Scientist: The target is bacterial acireductone dioxygenase (Fe(2+)-requiring): MQLAWIDPQPDYPALDVAHLRSVGVTYEQLELADDAYQPALDALKRERGYIEQDVIALAPETDNLDAICAKFADEHLHTDDEVRFVLAGEGIFDIRDDADRWMRVTVEAGDLIVVPKDRHHRFFLTDSKQIRCVRLFQDSAGWVPHYR

The starting minibinder is: MSEREVAREVYELVREFVEAGGSEEPVELDLPDYTFPIRLSMYLPDPEHYRVEIKGMELEITLPKMSVPESIYRALRWALRGLGILHLLEEVLQ

This is the structural model for those sequences.
Amino acid sequence: MQLAWIDPQPDYPALDVAHLRSVGVTYEQLELADDAYQPALDALKRERGYIEQDVIALAPETDNLDAICAKFADEHLHTDDEVRFVLAGEGIFDIRDDADRWMRVTVEAGDLIVVPKDRHHRFFLTDSKQIRCVRLFQDSAGWVPHYR
Amino acid sequence: MSEREVAREVYELVREFVEAGGSEEPVELDLPDYTFPIRLSMYLPDPEHYRVEIKGMELEITLPKMSVPESIYRALRWALRGLGILHLLEEVLQ
């Protein structure tokens, strides 16, 4: 995992995992071999009420890659946490801190990241255009937005 | 095909598959005019699990077999969420 400010200024604080955690971002490194990460994901599900787990895998040869990436780059204020555990490849999360500064978090295989609900963020692939990750979800069917 | 028609087609595929006890041979639903070409498929990767895939979005889930109603609910909810039409879940289940 790599951390950097976008457009750093001399008065910006040091950017480290403690700063990420200070704005409600969860970061952990989990063991990949033999699915050793799964007990930690199961614990997170119990602790935070995530009830669903799936996998997404993107690569340069993915036929709809640009369309899929546009959806991820577009709107990132959600009422649910965004939970990703990287199985392979890498990705970039840009996340606003409480002073509205962009924190660039580059995640790689073994990284678990949770962007808390209502926090502005966006996601990009690196030049490798390769990521495979586990996603966790709350039961949004119990809590589908109300429409009239 | 409208969103309601898509949701009903997904429900019927999932319901029929689960009620039949599943099979190793996939059942598939093509959605060629949905945002971009996608294919929903469902099969048994082993006797104890259902696999659901949304090809074209490169999403997959593996669910343990549960009661018939719970298995249908879990697979349907996941599929409708992946297709961006989760708001139709309650309507389709009525």

All structures and binding changes here are computed rather than measured, reflecting how a prediction judges each variant's interface.

After the binder mutations Thr35Trp, Arg74Val and Arg77Asp, does it bind more or less avidly?

Colleague: Far less avidly, the prediction suggests. Both helix arginines lose their salt bridges to target Glu52, and aspartate may repel that acid. The variant has no reliable placement, so the part played by binder Trp35 is unclear.

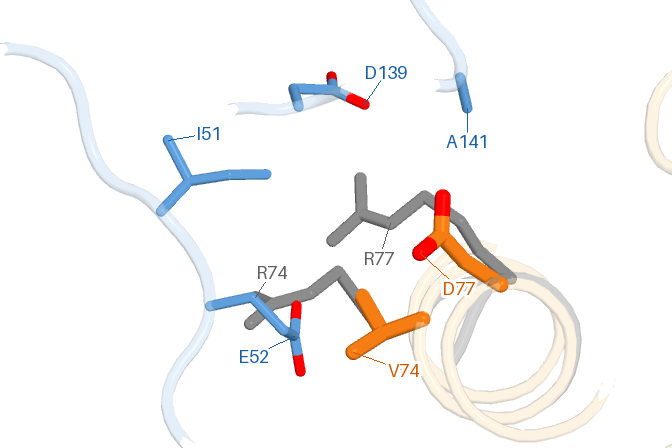
Arg77Asp and Arg74Val are overlaid on the earlier pose, old side chains gray and new ones orange, with target Ile51, Glu52 and Asp139 in blue. Only one of the repeated predictions is pictured each time, with dashes for its possible hydrogen bonds; the description keeps to bonds found in a majority of the models.

Scientist: Say whether Phe36His with Glu60Ile raises binding.

Colleague: It doesn't; predicted binding falls sharply. In the parent sequence, loop residue Phe36 rests against target Asn64 and Ala67, while Glu60 pairs its backbone with target Val55. Histidine may be too polar for that loop contact, but without a trustworthy complex, neither mutation can be singled out.

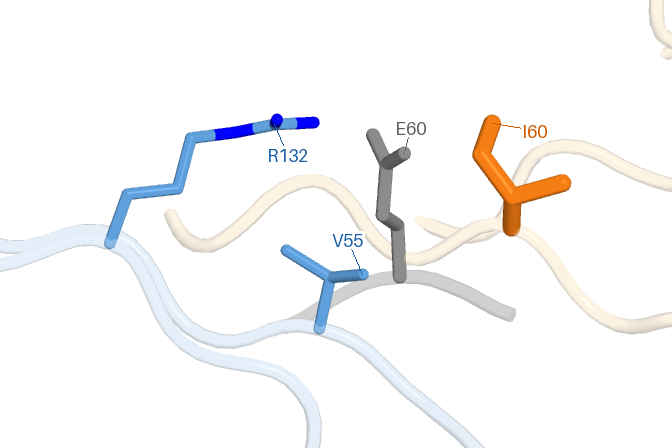
Glu60Ile is superimposed on the earlier pose beside target Val55 and Arg132.

Scientist: Are Leu59Phe, Glu60Val and Trp78His likely to strengthen binding?

Colleague: No, they are predicted to weaken it greatly, leaving the binder's position uncertain. Binder Leu59 normally sits against target Ile56 and Arg135. Binder Trp78 covers target Glu52 and Asp54 and hydrogen-bonds to the latter, and a smaller histidine may not span both.

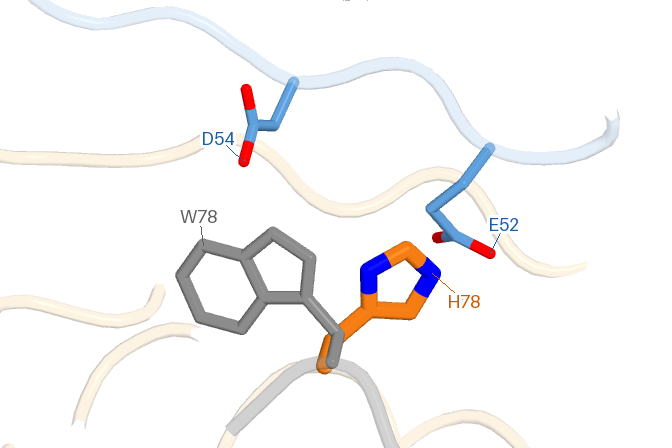
Trp78His is laid onto the earlier pose with target Glu52 and Asp54.

Scientist: Would you expect Thr35Glu to help this binder engage the target?

Colleague: Yes, I'd expect it to help greatly. The loop threonine only grazes target Lys71, whereas the longer, negatively charged glutamate forms a salt bridge with it. Binder Leu86 also gains contact with target Ala141. This mutation comes alone, so it earns the credit and joins the parent sequence.

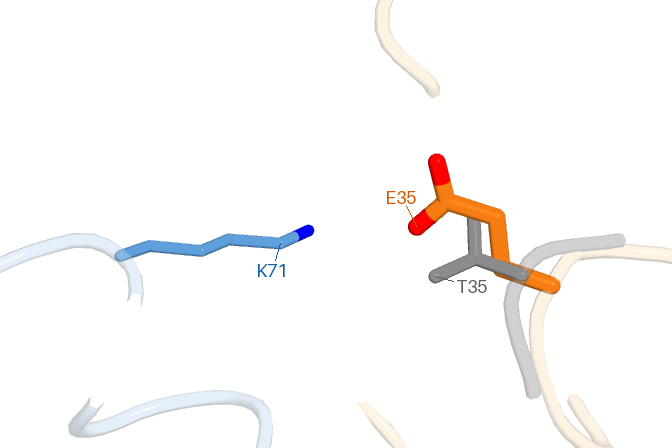
Thr35Glu is shown with target Lys71.

Scientist: Would a variant with Met57Tyr, Glu58Leu and Glu60Leu bind more weakly than the parent sequence, or more strongly?

Colleague: Much more weakly, by prediction, with no dependable bound arrangement. Binder Glu58 and Glu60 pair with the target strand at Ala57 and Val55. Leucine can make those backbone bonds too, so the trouble may be lost charge, or tyrosine's bulk where binder Met57 skims target Ile56 and Ile68.

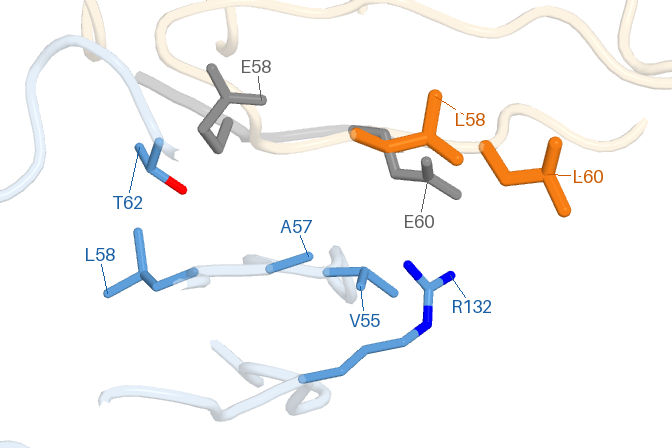
Glu58Leu and Glu60Leu are overlaid on the earlier pose near target Val55, Ala57, Thr62 and Arg132.

Scientist: After Leu59Phe, Glu70Asp and Leu86Ile, is binding more or less avid?

Colleague: Far less avid, as modelled, and the new contacts can't be trusted. In the parent sequence, Leu59 meets target Ile56, Leu86 meets target Ala141, and Glu70 has no lasting partner. Phenylalanine at 59 now appears in two losing rounds, hinting that its ring crowds the paired strands, though neither round isolates it.

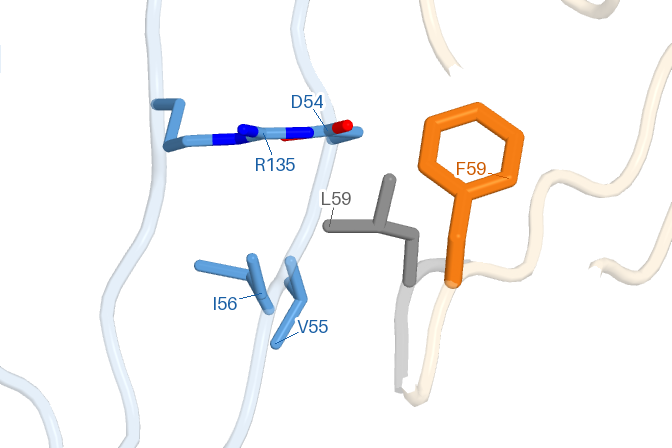
Leu59Phe appears with target Asp54, Val55, Ile56 and Arg135.

Scientist: Tell me whether Phe36Ser, Arg77Met and Arg81Met raise binding.

Colleague: They don't; computed binding drops steeply, and no convincing complex emerges. Serine removes the ring lying against target Asn64 and Ala67. Neutral methionine cannot reproduce binder Arg77's salt bridges to target Glu52 and Asp139, and may not match binder Arg81's fit against target Phe137.

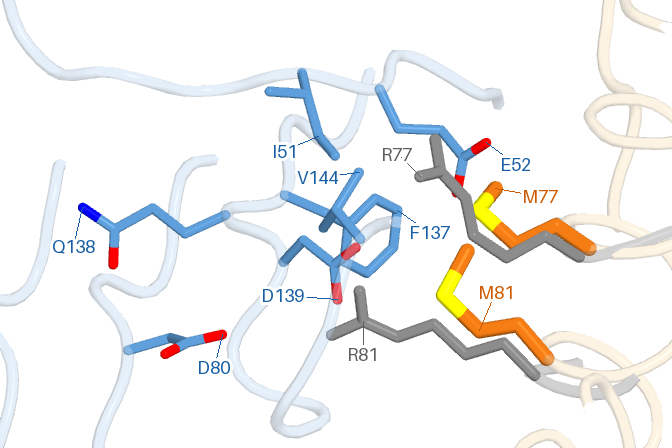
Arg81Met and Arg77Met are placed on the earlier pose with target Glu52, Phe137 and Asp139.

Scientist: Is Glu58Gly with Ile61Gln likely to strengthen binding?

Colleague: Yes, the predicted gain is large, and both enter the parent sequence. Glycine gives up packing against target Leu58 and Thr62 but keeps the backbone bond to Ala57. Glutamine still touches target Asp54 and adds a hydrogen bond to the backbone of Gln53. A polar residue may suit this polar stretch better than isoleucine, although the two contributions can't be separated. The gain comes despite binder Arg51 now approaching the similarly charged target Arg132.

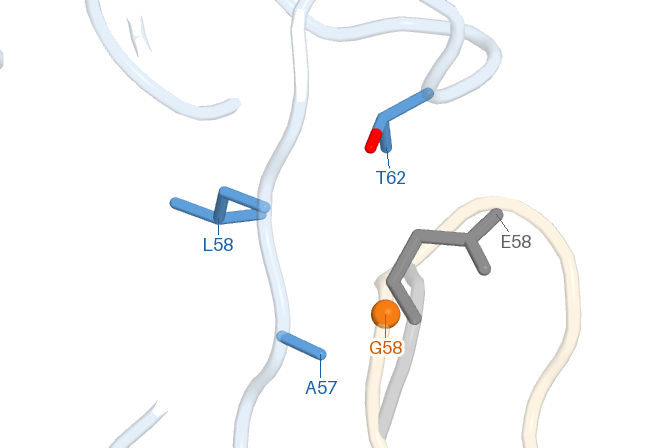
Glu58Gly is shown beside target Ala57, Leu58 and Thr62.

Scientist: Would you expect Phe36Tyr, Gln61Thr and Pro69Glu to help engagement?

Colleague: Yes, they are predicted to help, and all three carry forward. The contacts don't clearly say why. Tyrosine keeps the packing against target Asn64 and Ala67, threonine keeps the contacts with target Gln53 and Asp54, and binder position 69 has no steady partner either way. Elsewhere, binder Arg81 gains packing against target Trp143, while it and binder Leu86 lose packing against target Ser140.

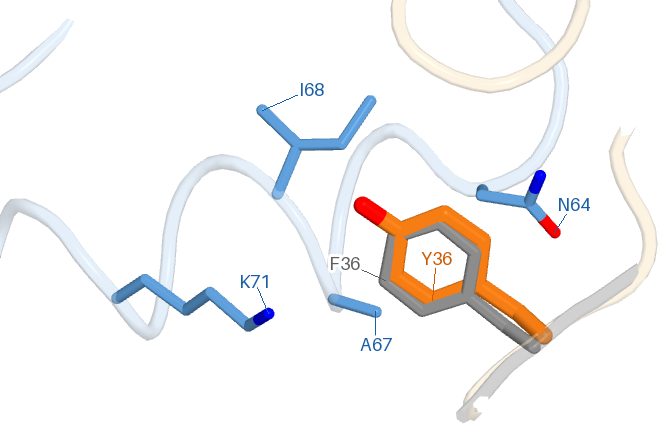
Phe36Tyr appears with target Asn64, Ala67, Ile68 and Lys71.

Scientist: Would the Arg77Lys and Leu86Glu variant be a weaker or stronger binder than the parent sequence?

Colleague: Much weaker, the prediction says. Lysine bridges to target Asp139 instead of Glu52, and binder Trp78 also loses its packing against target Glu52. Meanwhile, the new glutamate sits near target Asp139, where the two negative charges probably repel.

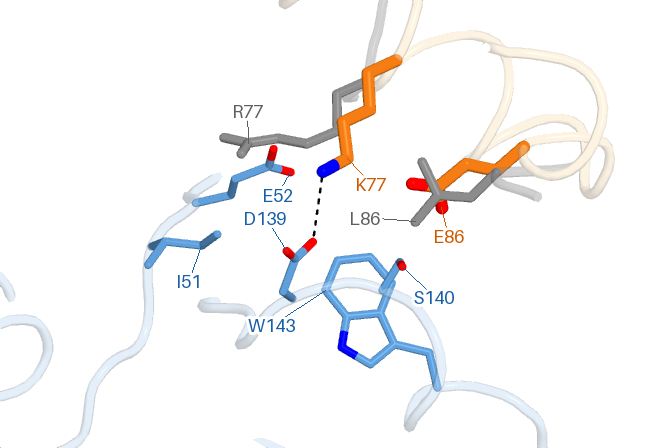
Arg77Lys and Leu86Glu are drawn with target Glu52, Asp139, Ser140 and Trp143.

Scientist: After Glu35Lys and Ile38Pro, does the binder hold on more or less avidly?

Colleague: Less avidly, it seems from the prediction. Reversing the charge removes the salt bridge to target Lys71, consistent with glutamate's earlier benefit. Proline may contribute too, since the light touch of binder Ile38 on target Asn64 disappears, as does the backbone hydrogen bond from binder Pro37 to that residue.

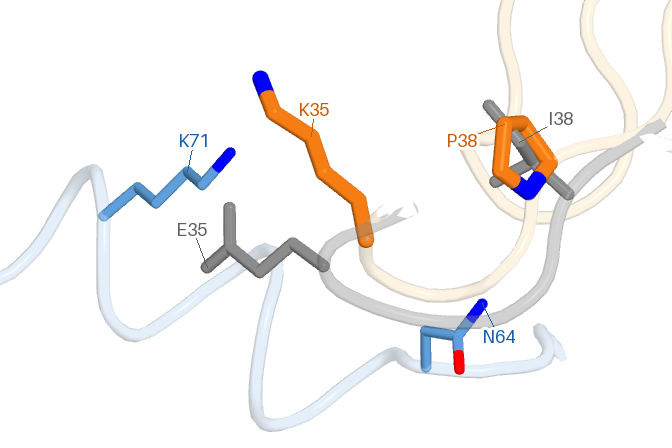
Glu35Lys and Ile38Pro are shown with target Asn64 and Lys71.

Scientist: Say whether Gly58Tyr with Leu86Asn raises binding.

Colleague: It doesn't; modelled binding is far lower, despite new contacts. Tyrosine keeps the strand pairing, lies against target Thr62 and Ile68, and bonds to the backbone of Asp63, while asparagine bonds to target Ser140. But binder Glu35, Tyr36 and Pro37 lose their respective contacts with target Lys71, Ala67 and Asn64. The bulky ring may be displacing that binder loop.

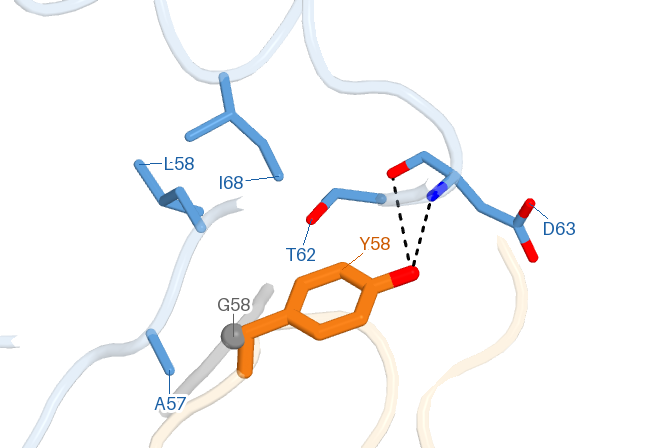
Gly58Tyr appears with target Ala57, Thr62, Asp63 and Ile68.

Scientist: Are Tyr36Leu, Leu59Val and Arg77Lys likely to strengthen binding?

Colleague: No, they are expected to weaken it. The smaller residues at 36 and 59 keep their partners. Lysine again trades target Glu52 for Asp139, and binder Trp78 and Arg81 lose packing against target Glu52 and Trp143, respectively. The repeated switch suggests that arginine's reach and forked tip matter beyond its charge, though lysine never comes alone.

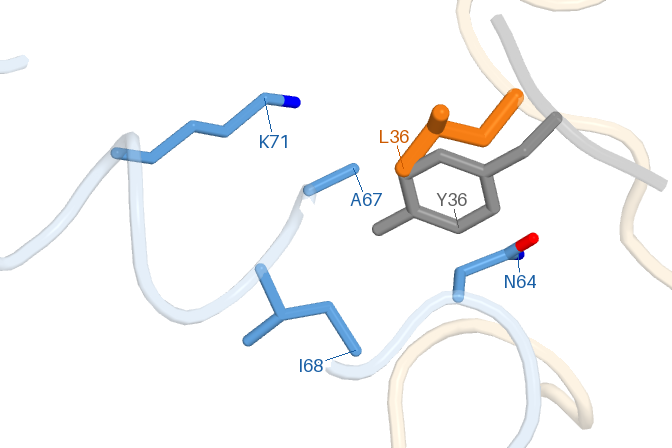
Tyr36Leu is drawn beside target Asn64, Ala67, Ile68 and Lys71.

Scientist: Would you expect Tyr36Arg, Ile38Leu and Arg77Pro to help the binder engage?

Colleague: No, I'd expect them to hinder it severely. Proline touches target Trp143 but forfeits the bridge to Glu52, and may distort the binder's helix. Binder Arg36 keeps target Asn64 but loses Ala67, while binder Leu38 only brushes target Asn64, as isoleucine does. The binder shifts, and its Glu35 salt bridge and Pro37 hydrogen bond are lost.

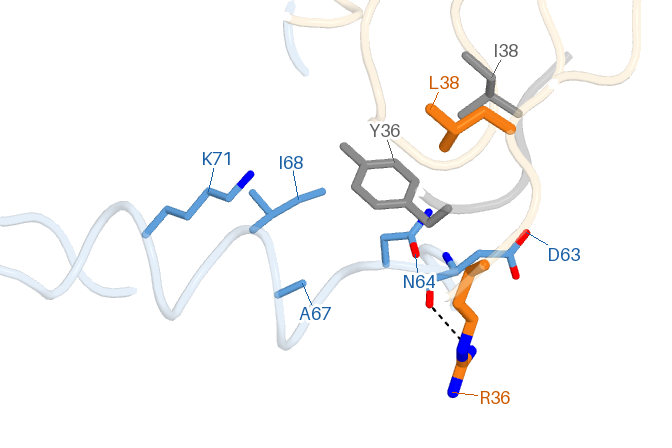
Tyr36Arg and Ile38Leu are shown with target Asn64, Ala67 and Lys71.

Scientist: Would Arg77Asn, Trp78Ala and Arg81Ile make binding weaker or stronger?

Colleague: Far weaker, according to the prediction. Asparagine reduces a salt bridge with target Glu52 to a hydrogen bond, and alanine loses tryptophan's hold on target Glu52 and Asp54. Isoleucine touches target Glu52 and Phe137 but cannot supply arginine's salt bridge or hydrogen bonds. Binder Thr61 also loses its contacts, suggesting that the helix helps seat the strand.

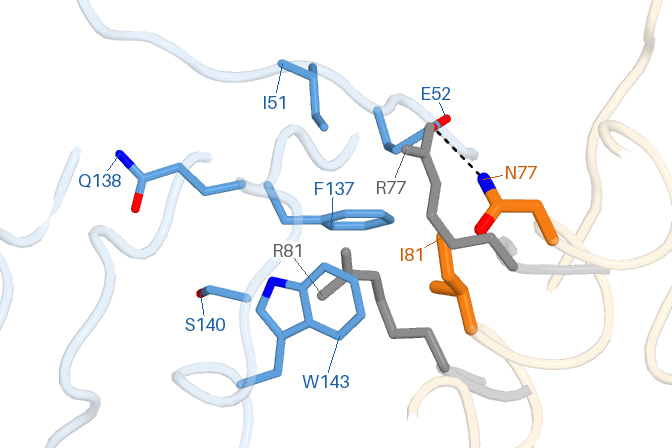
Arg81Ile and Arg77Asn appear with target Glu52, Phe137, Gln138, Ser140 and Trp143.

Scientist: Which design ranks highest overall?

Colleague: The one carrying Thr35Glu, Phe36Tyr, Glu58Gly, Ile61Thr and Pro69Glu. Its interface is confidently modelled, and it is predicted to bind far better than the start.

Its sequence is: MSEREVAREVYELVREFVEAGGSEEPVELDLPDYEYPIRLSMYLPDPEHYRVEIKGMGLETTLPKMSVEESIYRALRWALRGLGILHLLEEVLQ

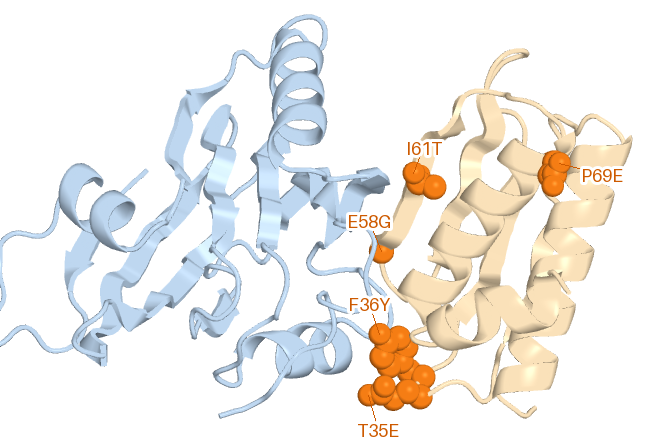
The whole final complex shows the target in pale blue and the binder in pale orange, with side chains that differ from the start as orange spheres.

Scientist: What does this target want from a binder?

Colleague: The predictions favor three contact regions. In the binder's loop, they favor glutamate at 35 facing target Lys71, the only preference isolated by a single mutation, and an aromatic ring at 36 against target Asn64 and Ala67.

Along the binder's strand, they favor backbone pairing with target Val55 and Ala57. The preferred design has glycine at 58, leucine at 59 against target Ile56, glutamate at 60 bridging to target Arg132, and a polar residue at 61 bonding to the backbone of target Gln53.

On the binder's helix, they favor Arg77 and Arg81 bridging to target Glu52, with Trp78 covering target Glu52 and Asp54. Binder Arg81 also lies against target Phe137 and Trp143 and bonds to the backbones of Gln138 and Ser140.

The combined mutations suggest avoiding a positive charge at binder position 35, bulky rings at 58 or 59, an acid at 86 near target Asp139, and replacements for Arg77, Trp78 or Arg81. Extra contacts are not favored when they come at the expense of these three regions.